The target is a Rap1a immunity protein domain-containing protein from Bradyrhizobium sediminis.

Target sequence: MAKPLRLVLAAMISITFSGSVVRAEKVSEVLARTPKKTADFVAYCTDHFGDCRTIIISVDIEHLAESKPHVCTIRSKNNDVATKSIVGWLAQHKEIHGKPTRAGIGAAIKALWPC

Starting nanobody, numbered sequentially along the chain like the target: QVQLVESGGGLVQAGGSLRLSCAASGLTFSDYDMGWFRQAPGKEREFVAAIFDIDFTYYADSVKGRFTISRDNSKNTQYLQMNSLKPEDTAVYYCAAARLYSSLLRGNPDYWGQGTQVTVSS

In silico complex, binder last:
């Protein structure tokens, strides 16, 4: 199985960083670190934005592969903005916090980009 | 005018390898999600692999672990490394480009290439 690379963004605050964004090594390793419950995922996103973005986009892609004609999907050309919107929605909807992370992300996508 | 031109197809024995290239003109890869589809004789065109942004990839189950998609944005070129080829991989392979990954994954990209034949003999 080919191993997808993940994007790793070095913090720009360290002002000595002048190069291009260094890519993440493996998407599968990021996905393995996914918190199981939505509440834990929201907390995780505070300190691990790059992982959070990868997880959210990967869940959306998997939903597209599973439920072709009726899946609600992210409709934003800016993945950072989409990620922030999803995490913000999840943080404000405590009723979903006890659900699996994948279900929480799906609910947020459906709410933000209704199909 | 956008053009996607595939190359690297050919005849190879089962277990062999091929590397496909897709060179683009009239667009910048950093603005597009890129992918490969294939169509065997008498079958529907099917998704093979996609590369989103620089390092985010997705593969059909039938090719996971054998195929690797990559891109070089400075050359406006994407690649498909195909290893451990099987006769069932025989198809015309098409390069595809889309502004939205959902359009690409649903088989409705903004642009298609002309295709390159891959034939895997037993």
């Amino acid at each position: 199985m080919a191993k997808p690379l993940r994007l790793v963004l070095a913090a720009m605050i360290s002002i000595t960083f002048s190069g291009s964004v260094v890519r993440a090594e493996k998407v599968s390793e990021v996905l393995a670190r996914t918190p199981k419950k939505t509440a834990d995922f929201v907390a995780y996103c505070t300190d691990h934005f790059g992982d959070c973005r990868t997880i959210i986009i990967s869940v959306d892609i998997e939903h597209l592969a599973e439920s072709k004609p009726h899946v609600c999907t992210i409709r934003s050309k800016n993945n950072d903005v989409a990620t922030k919107s999803i995490v913000g929605w999840l943080a404000q909807h405590k009723e979903i916090h006890g659900k699996p992370t994948r279900a929480g992300i799906g609910a947020a996508i459906k709410a933000l980009w209704p199909c | 005018q956008v053009q996607l031109v595939e190359s690297g197809g050919g005849l190879v024995q089962a277990g062999g390898s091929l590397r496909l290239s897709c060179a683009a003109s009239g667009l910048t890869f950093s603005d597009y999600d890129m992918g490969w589809f294939r169509q065997a004789p008498g079958k529907e065109r099917e998704f093979v692999a996609a590369i989103f942004d620089i390092d985010f990839t997705y593969y059909a189950d039938s090719v996971k672990g054998r195929f690797t998609i990559s891109r070089d944005n400075s050359k406006n070129t994407q690649y498909l490394q195909m290893n451990s080829l099987k006769p069932e991989d025989t198809a015309v392979y098409y390069c595809a480009a889309a502004r939205l990954y959902s359009s690409l994954l649903r088989g409705n990209p903004d642009y298609w290439g002309q295709g390159t034949q891959v034939t895997v003999s037993s």

Every structure and binding outcome here comes from a prediction of the interface, not from a measurement.

What happens if the nanobody takes T57P in CDR2 and L105R in CDR3? T57 has no steady contact with the target, while L105 rests against the target's I61 and L64. Predicted affinity decreases, and no reliable pose emerges. Proline could distort the backbone, and arginine brings charge to a nonpolar patch, so either may be responsible.

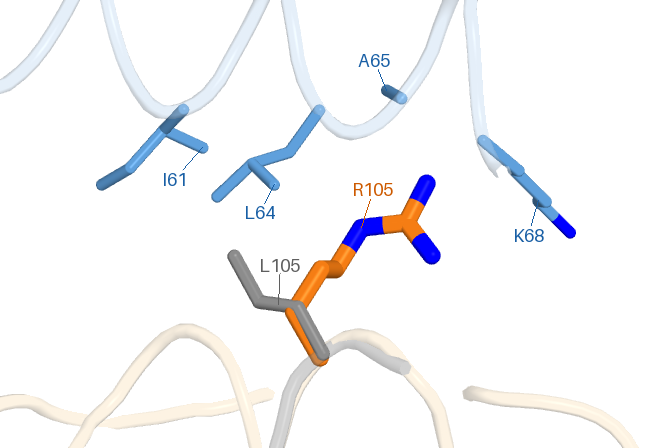
L105R is shown near the target's I61, L64, A65 and K68, with the old side chain gray, the new one orange and target residues blue. In every panel, a dashed line is a polar contact in that particular model; the description keeps to bonds found in a majority of the models.

Can CDR3 accept S102N? The serine lies against the target's L64 and T73. This variant is expected to be a weaker binder than the starting design. Its placement is uncertain, perhaps because the larger amide fits poorly where serine sat.

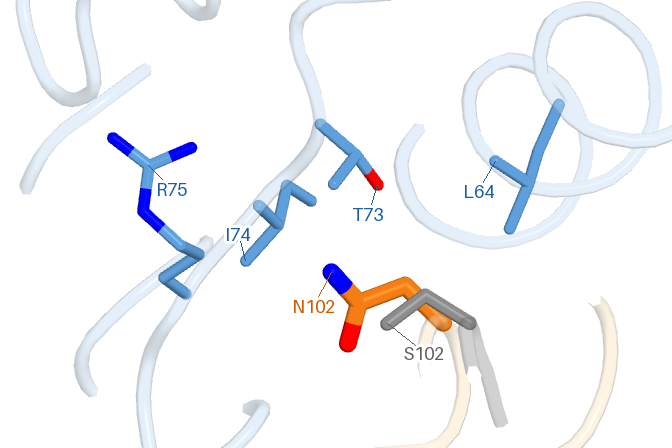
S102N appears with the target's L64, T73, I74 and R75.

What about Y101F together with S102G? Y101 touches the target's I57, D60, I61 and L64 and hydrogen-bonds to D60, while S102 meets L64 and T73. The pair is expected to hurt, and the model cannot settle on a pose. Phenylalanine lacks the hydroxyl that suits D60 and glycine removes a side chain altogether, but their effects cannot be separated.

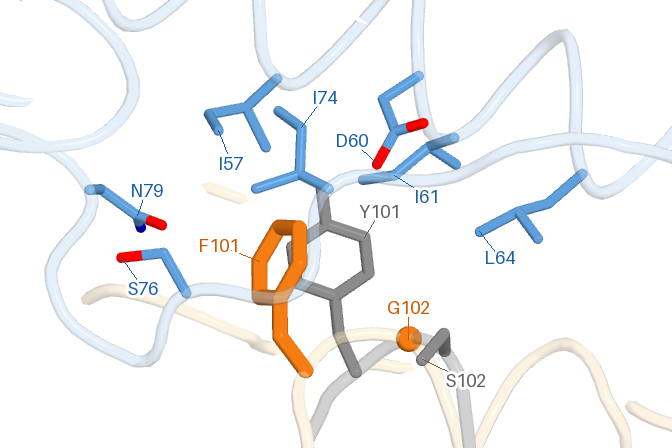
Y101F and S102G are drawn near target residues including I57, D60, I61 and L64.

How does the nanobody respond to F56L in CDR2 with S103G in CDR3? F56 lies across the target's V27, I57, S58 and I61, whereas S103 makes no lasting contact. Predicted affinity increases, and this becomes the working design. L56 keeps all those partners except I57, and G103 stays clear of the target. As the pose shifts, the nanobody's I54 and L100 reach the target's T54 and S76, respectively, while its Y58 leaves I61 and its S102 leaves L64. A smaller hydrophobic side chain or a more flexible CDR3 might allow this reseating.

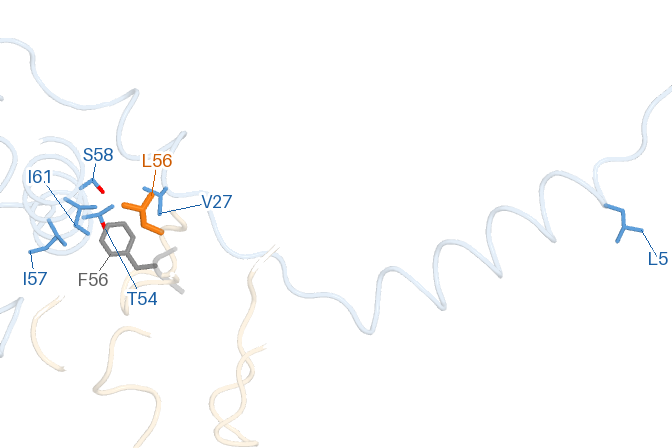
F56L is shown among target residues including V27, I57, S58 and I61.

Is there room for F52K and R106L? F52, in CDR2, leans on the target's I61, and R106, in CDR3, hydrogen-bonds to the backbone of the target's V71. The variant is expected to be a much weaker binder and has no dependable pose. Lysine is a poor match for isoleucine, and a leucine side chain cannot donate a hydrogen bond, so both are plausible causes.

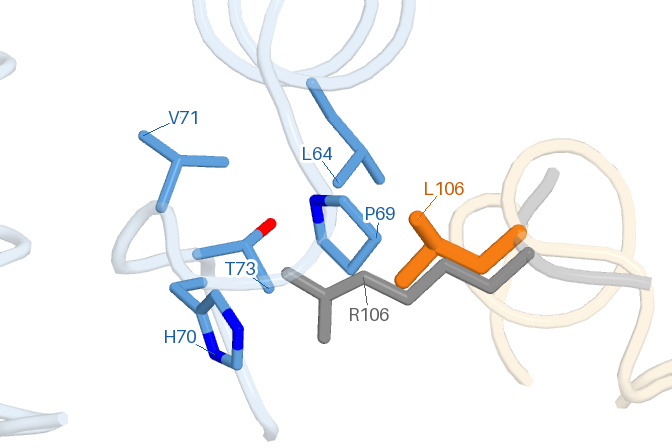
R106L appears near the target's L64, P69, H70, V71 and T73.

Suppose two CDR2 rings trade identities, through F52Y and Y58F? F52 contacts the target's I61, and Y58 now rests on the target's A65. Predicted affinity decreases sharply, with no trustworthy pose. The only chemical differences are one hydroxyl added and another removed, and this variant cannot say which matters.

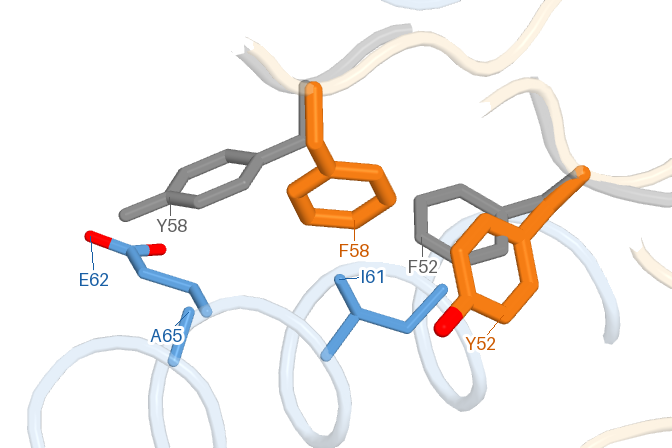
Y58F and F52Y are drawn with the target's I61, E62 and A65.

What does F52Y do alone, where the phenylalanine meets the target's I61? It is expected to hurt badly. The pose is again unresolved, possibly because the added hydroxyl is crowded or lacks a polar partner in this hydrophobic spot.

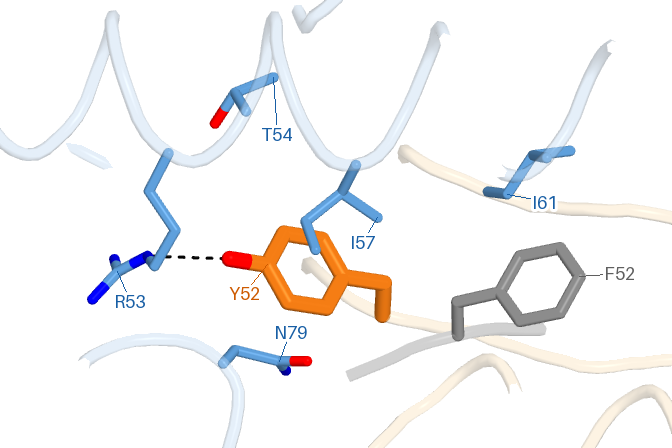
F52Y is shown near target residues including T54, I57 and I61.

And Y58F alone, at the ring that touches the target's A65? Predicted affinity decreases steeply here too, leaving no clear pose. The tyrosine showed no hydrogen bond to the target, so its contacts do not explain why the hydroxyl should matter.

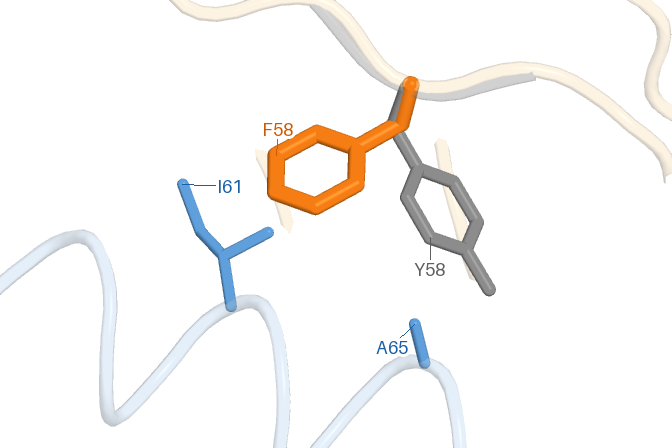
Y58F appears beside the target's I61 and A65.

How does L105R fare by itself? In the working design, L105 sits against the target's L64. The result is expected to be a far weaker binder, and it cannot be placed with confidence. A likely reason is that a long, charged side chain disrupts a leucine-to-leucine contact.

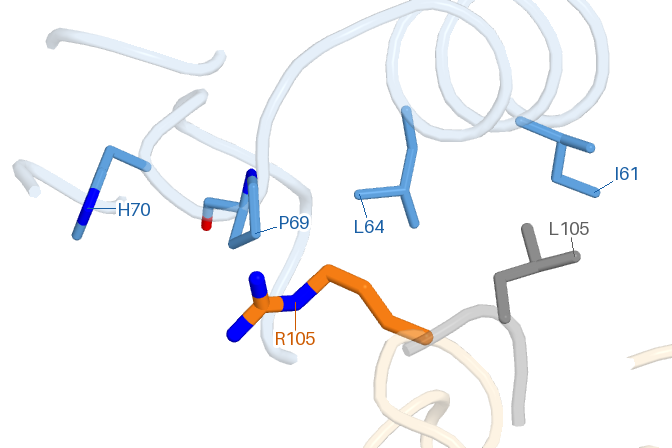
L105R is drawn with the target's I61, L64, P69 and H70.

What follows from D55G in CDR2? The aspartate formed a salt bridge with the target's R23 in the starting design, but now only grazes the target's V27. The mutation is expected to help and joins the working design. G55 also just brushes V27, and the nanobody's I54 and L100 lose their contacts with the target's T54 and S76. No new contact accounts for the gain, though glycine may let the loop bend more comfortably.

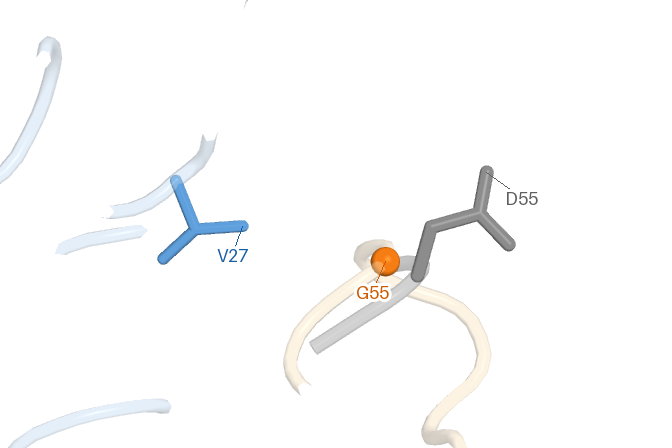
D55G is shown next to the target's V27.

Would L56V make a difference? The leucine reaches the target's V27, S58 and I61. Predicted affinity decreases greatly. The pose moves and V56 retains only V27, which suggests that valine is too short to span this surface.

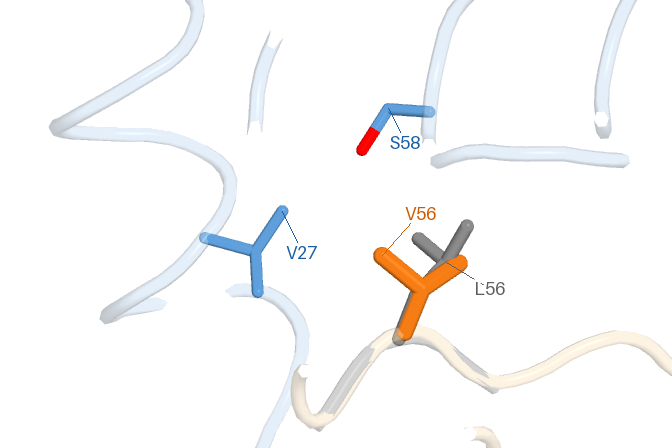
L56V appears with the target's V27 and S58.

What if CDR3 takes L100D, replacing a leucine that lies against the target's K77? This variant is expected to be a stronger binder, and it becomes the working design. Although an acid near lysine suggests a salt bridge, D100 makes no steady target contact. The pose shifts instead, and in the resulting complex the nanobody's G55 and T57 bond backbone to backbone with the target's E25, and T57 also with V27. The benefit may therefore be indirect.

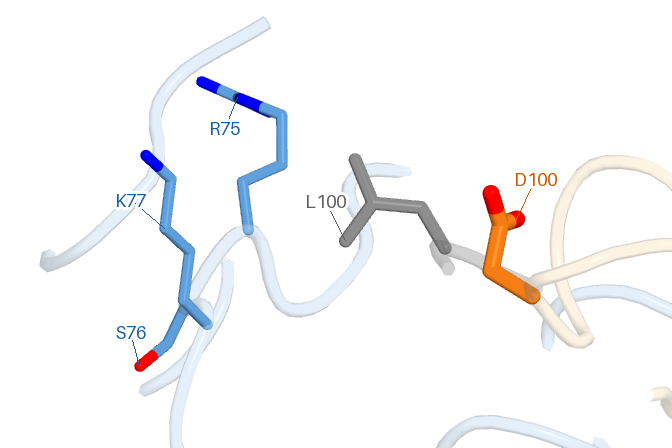
L100D is drawn near the target's R75, S76 and K77.

Could G55E work in this arrangement? The glycine's backbone hydrogen-bonds to that of the target's E25. The mutation is expected to hurt severely. The nanobody changes position, leaving its E55 in only glancing contact with the target's V27. Its L56 loses E25, and its T57 loses the backbone bonds to E25 and V27. The pairing may need a backbone shape that glycine adopts more easily.

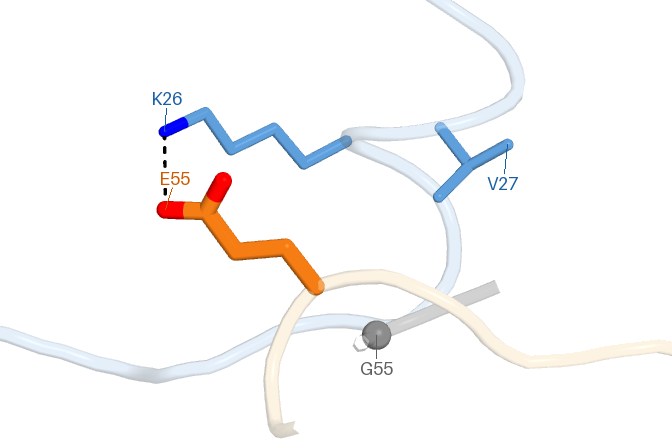
G55E is shown with the target's K26 and V27.

Does the uncharged G55N behave differently at the same backbone link to the target's E25? Predicted affinity again decreases by a wide margin. In an altered pose, N55 touches the target's L7 and the E25 bond is gone. With glycine favored over aspartate, glutamate and asparagine, size or backbone freedom seems a better explanation than charge alone.

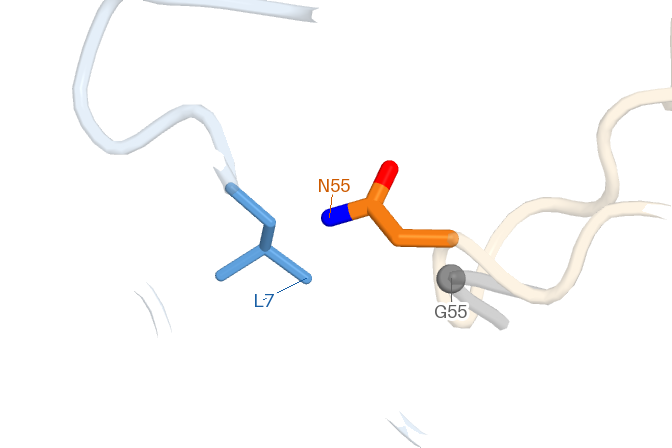
G55N appears beside the target's L7.

What comes of D53K in CDR2 and N108R in CDR3? Neither D53 nor N108 has a persistent target contact in the working design. Together the mutations are expected to help, and both are carried forward. Neither new side chain holds on to the target, so contacts leave the gain unexplained. The added positive charge could act at a distance or influence the loops.

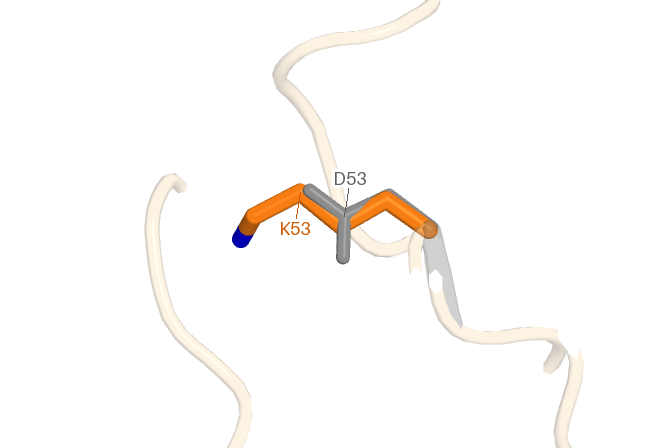
D53K is shown with no target residue close enough to draw.

How does F52K do on its own, in place of the ring against the target's I61? It is expected to make a much weaker binder, with no convincing pose. Taken with F52Y, this points to a position that prefers a wholly nonpolar side chain.

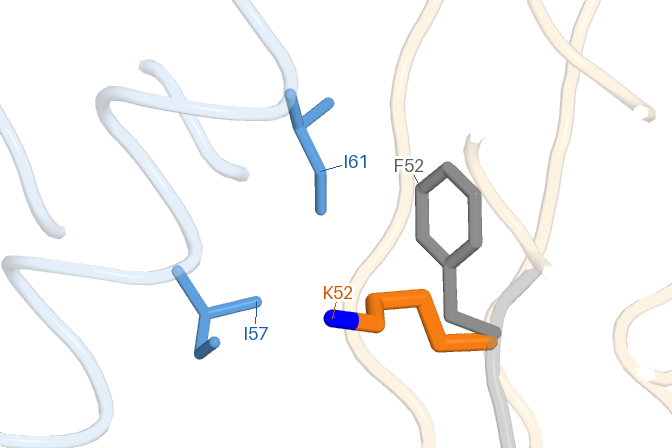
F52K is drawn near the target's I57 and I61.

What is the effect of T57S with R106K? T57 pairs its backbone with the target's E25 and V27, while R106 touches the target's L64 and bonds to the V71 backbone. Predicted affinity stays about the same, so the working design is unchanged. S57 preserves the pairing and adds hydrogen bonds to the backbone of the target's A24 and E25, whereas K106 loses V71 and only skims L64. The nanobody's L56 and D72 also pick up the target's I57 and V21, respectively. Gains and losses may cancel, or each may matter little.

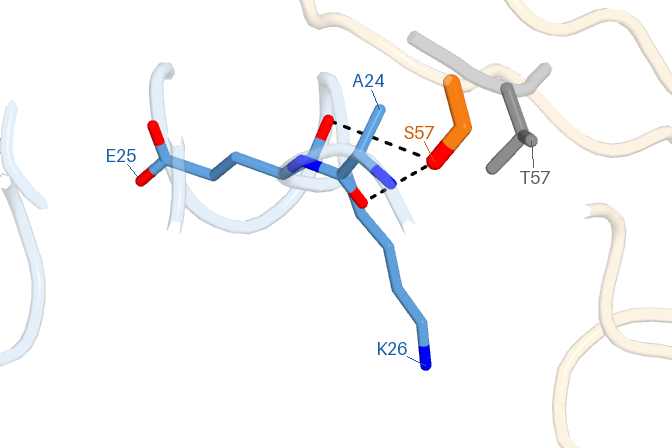
T57S appears with the target's A24, E25 and K26.

Where do L56F and Y101K lead? L56 now contacts the target's E25 and V27, and Y101 covers the target's I57, D60, I61 and L64, hydrogen-bonding to D60. Predicted affinity decreases substantially. F56 spreads over the target's V27, L31, S58, I61 and E62. K101 forms a salt bridge with D60 and a hydrogen bond to the I74 backbone, but gives up I57 and I61. In the shifted pose, the nanobody's L105 gains the target's A65 and its R106 bonds to the L64 backbone, yet G55 and T57 lose their backbone pairing. The new contacts apparently cannot repay these losses, though neither mutation can be singled out.

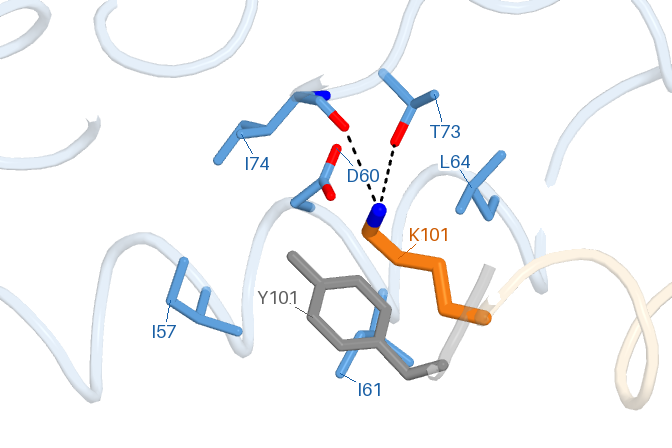
Y101K is shown among target residues including I57, D60, I61, L64 and I74.

The best design overall carries D53K, D55G, F56L, L100D, S103G and N108R. It has a confidently predicted interface and is expected to be a far stronger binder than the starting nanobody.

Final sequence: QVQLVESGGGLVQAGGSLRLSCAASGLTFSDYDMGWFRQAPGKEREFVAAIFKIGLTYYADSVKGRFTISRDNSKNTQYLQMNSLKPEDTAVYYCAAARDYSGLLRGRPDYWGQGTQVTVSS

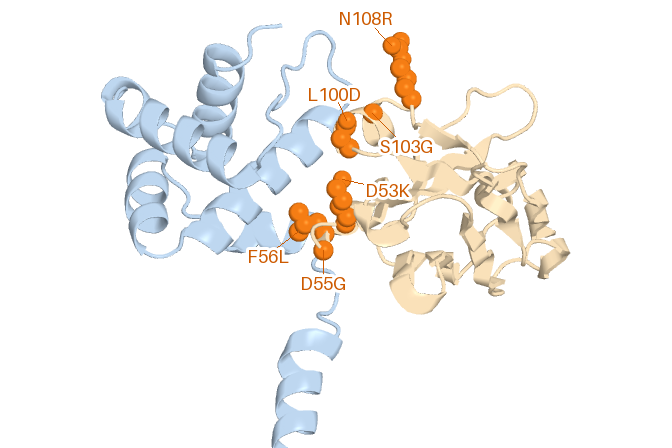
The whole final complex has the target in pale blue and the nanobody in pale orange, with side chains that differ from the start as orange spheres.

Against this target, the predictions favor covering the helical surface at I57, I61, L64 and A65 with hydrophobic and aromatic side chains. On the nanobody, that means phenylalanine at 52 against I61, leucine at 105 against I61 and L64, and tyrosine at 58 across V27, I61 and A65. Its Y101 shares this surface and bonds to the target's D60, while its I54 covers the target's I57. R106 reaches the target's V71 backbone, although lysine is tolerated there in combination with T57S.

The predictions also favor pairing the CDR2 backbone with the target's E25 and V27, using glycine at nanobody position 55, leucine at 56, and threonine or possibly serine at 57. They disfavor larger polar residues at 55, valine at 56, a hydroxyl or charge at 52, loss of the hydroxyl at 58, asparagine at 102 and arginine at 105. Extra contacts, even a salt bridge, are not expected to help if they come at the cost of the hydrophobic cover and backbone pairing.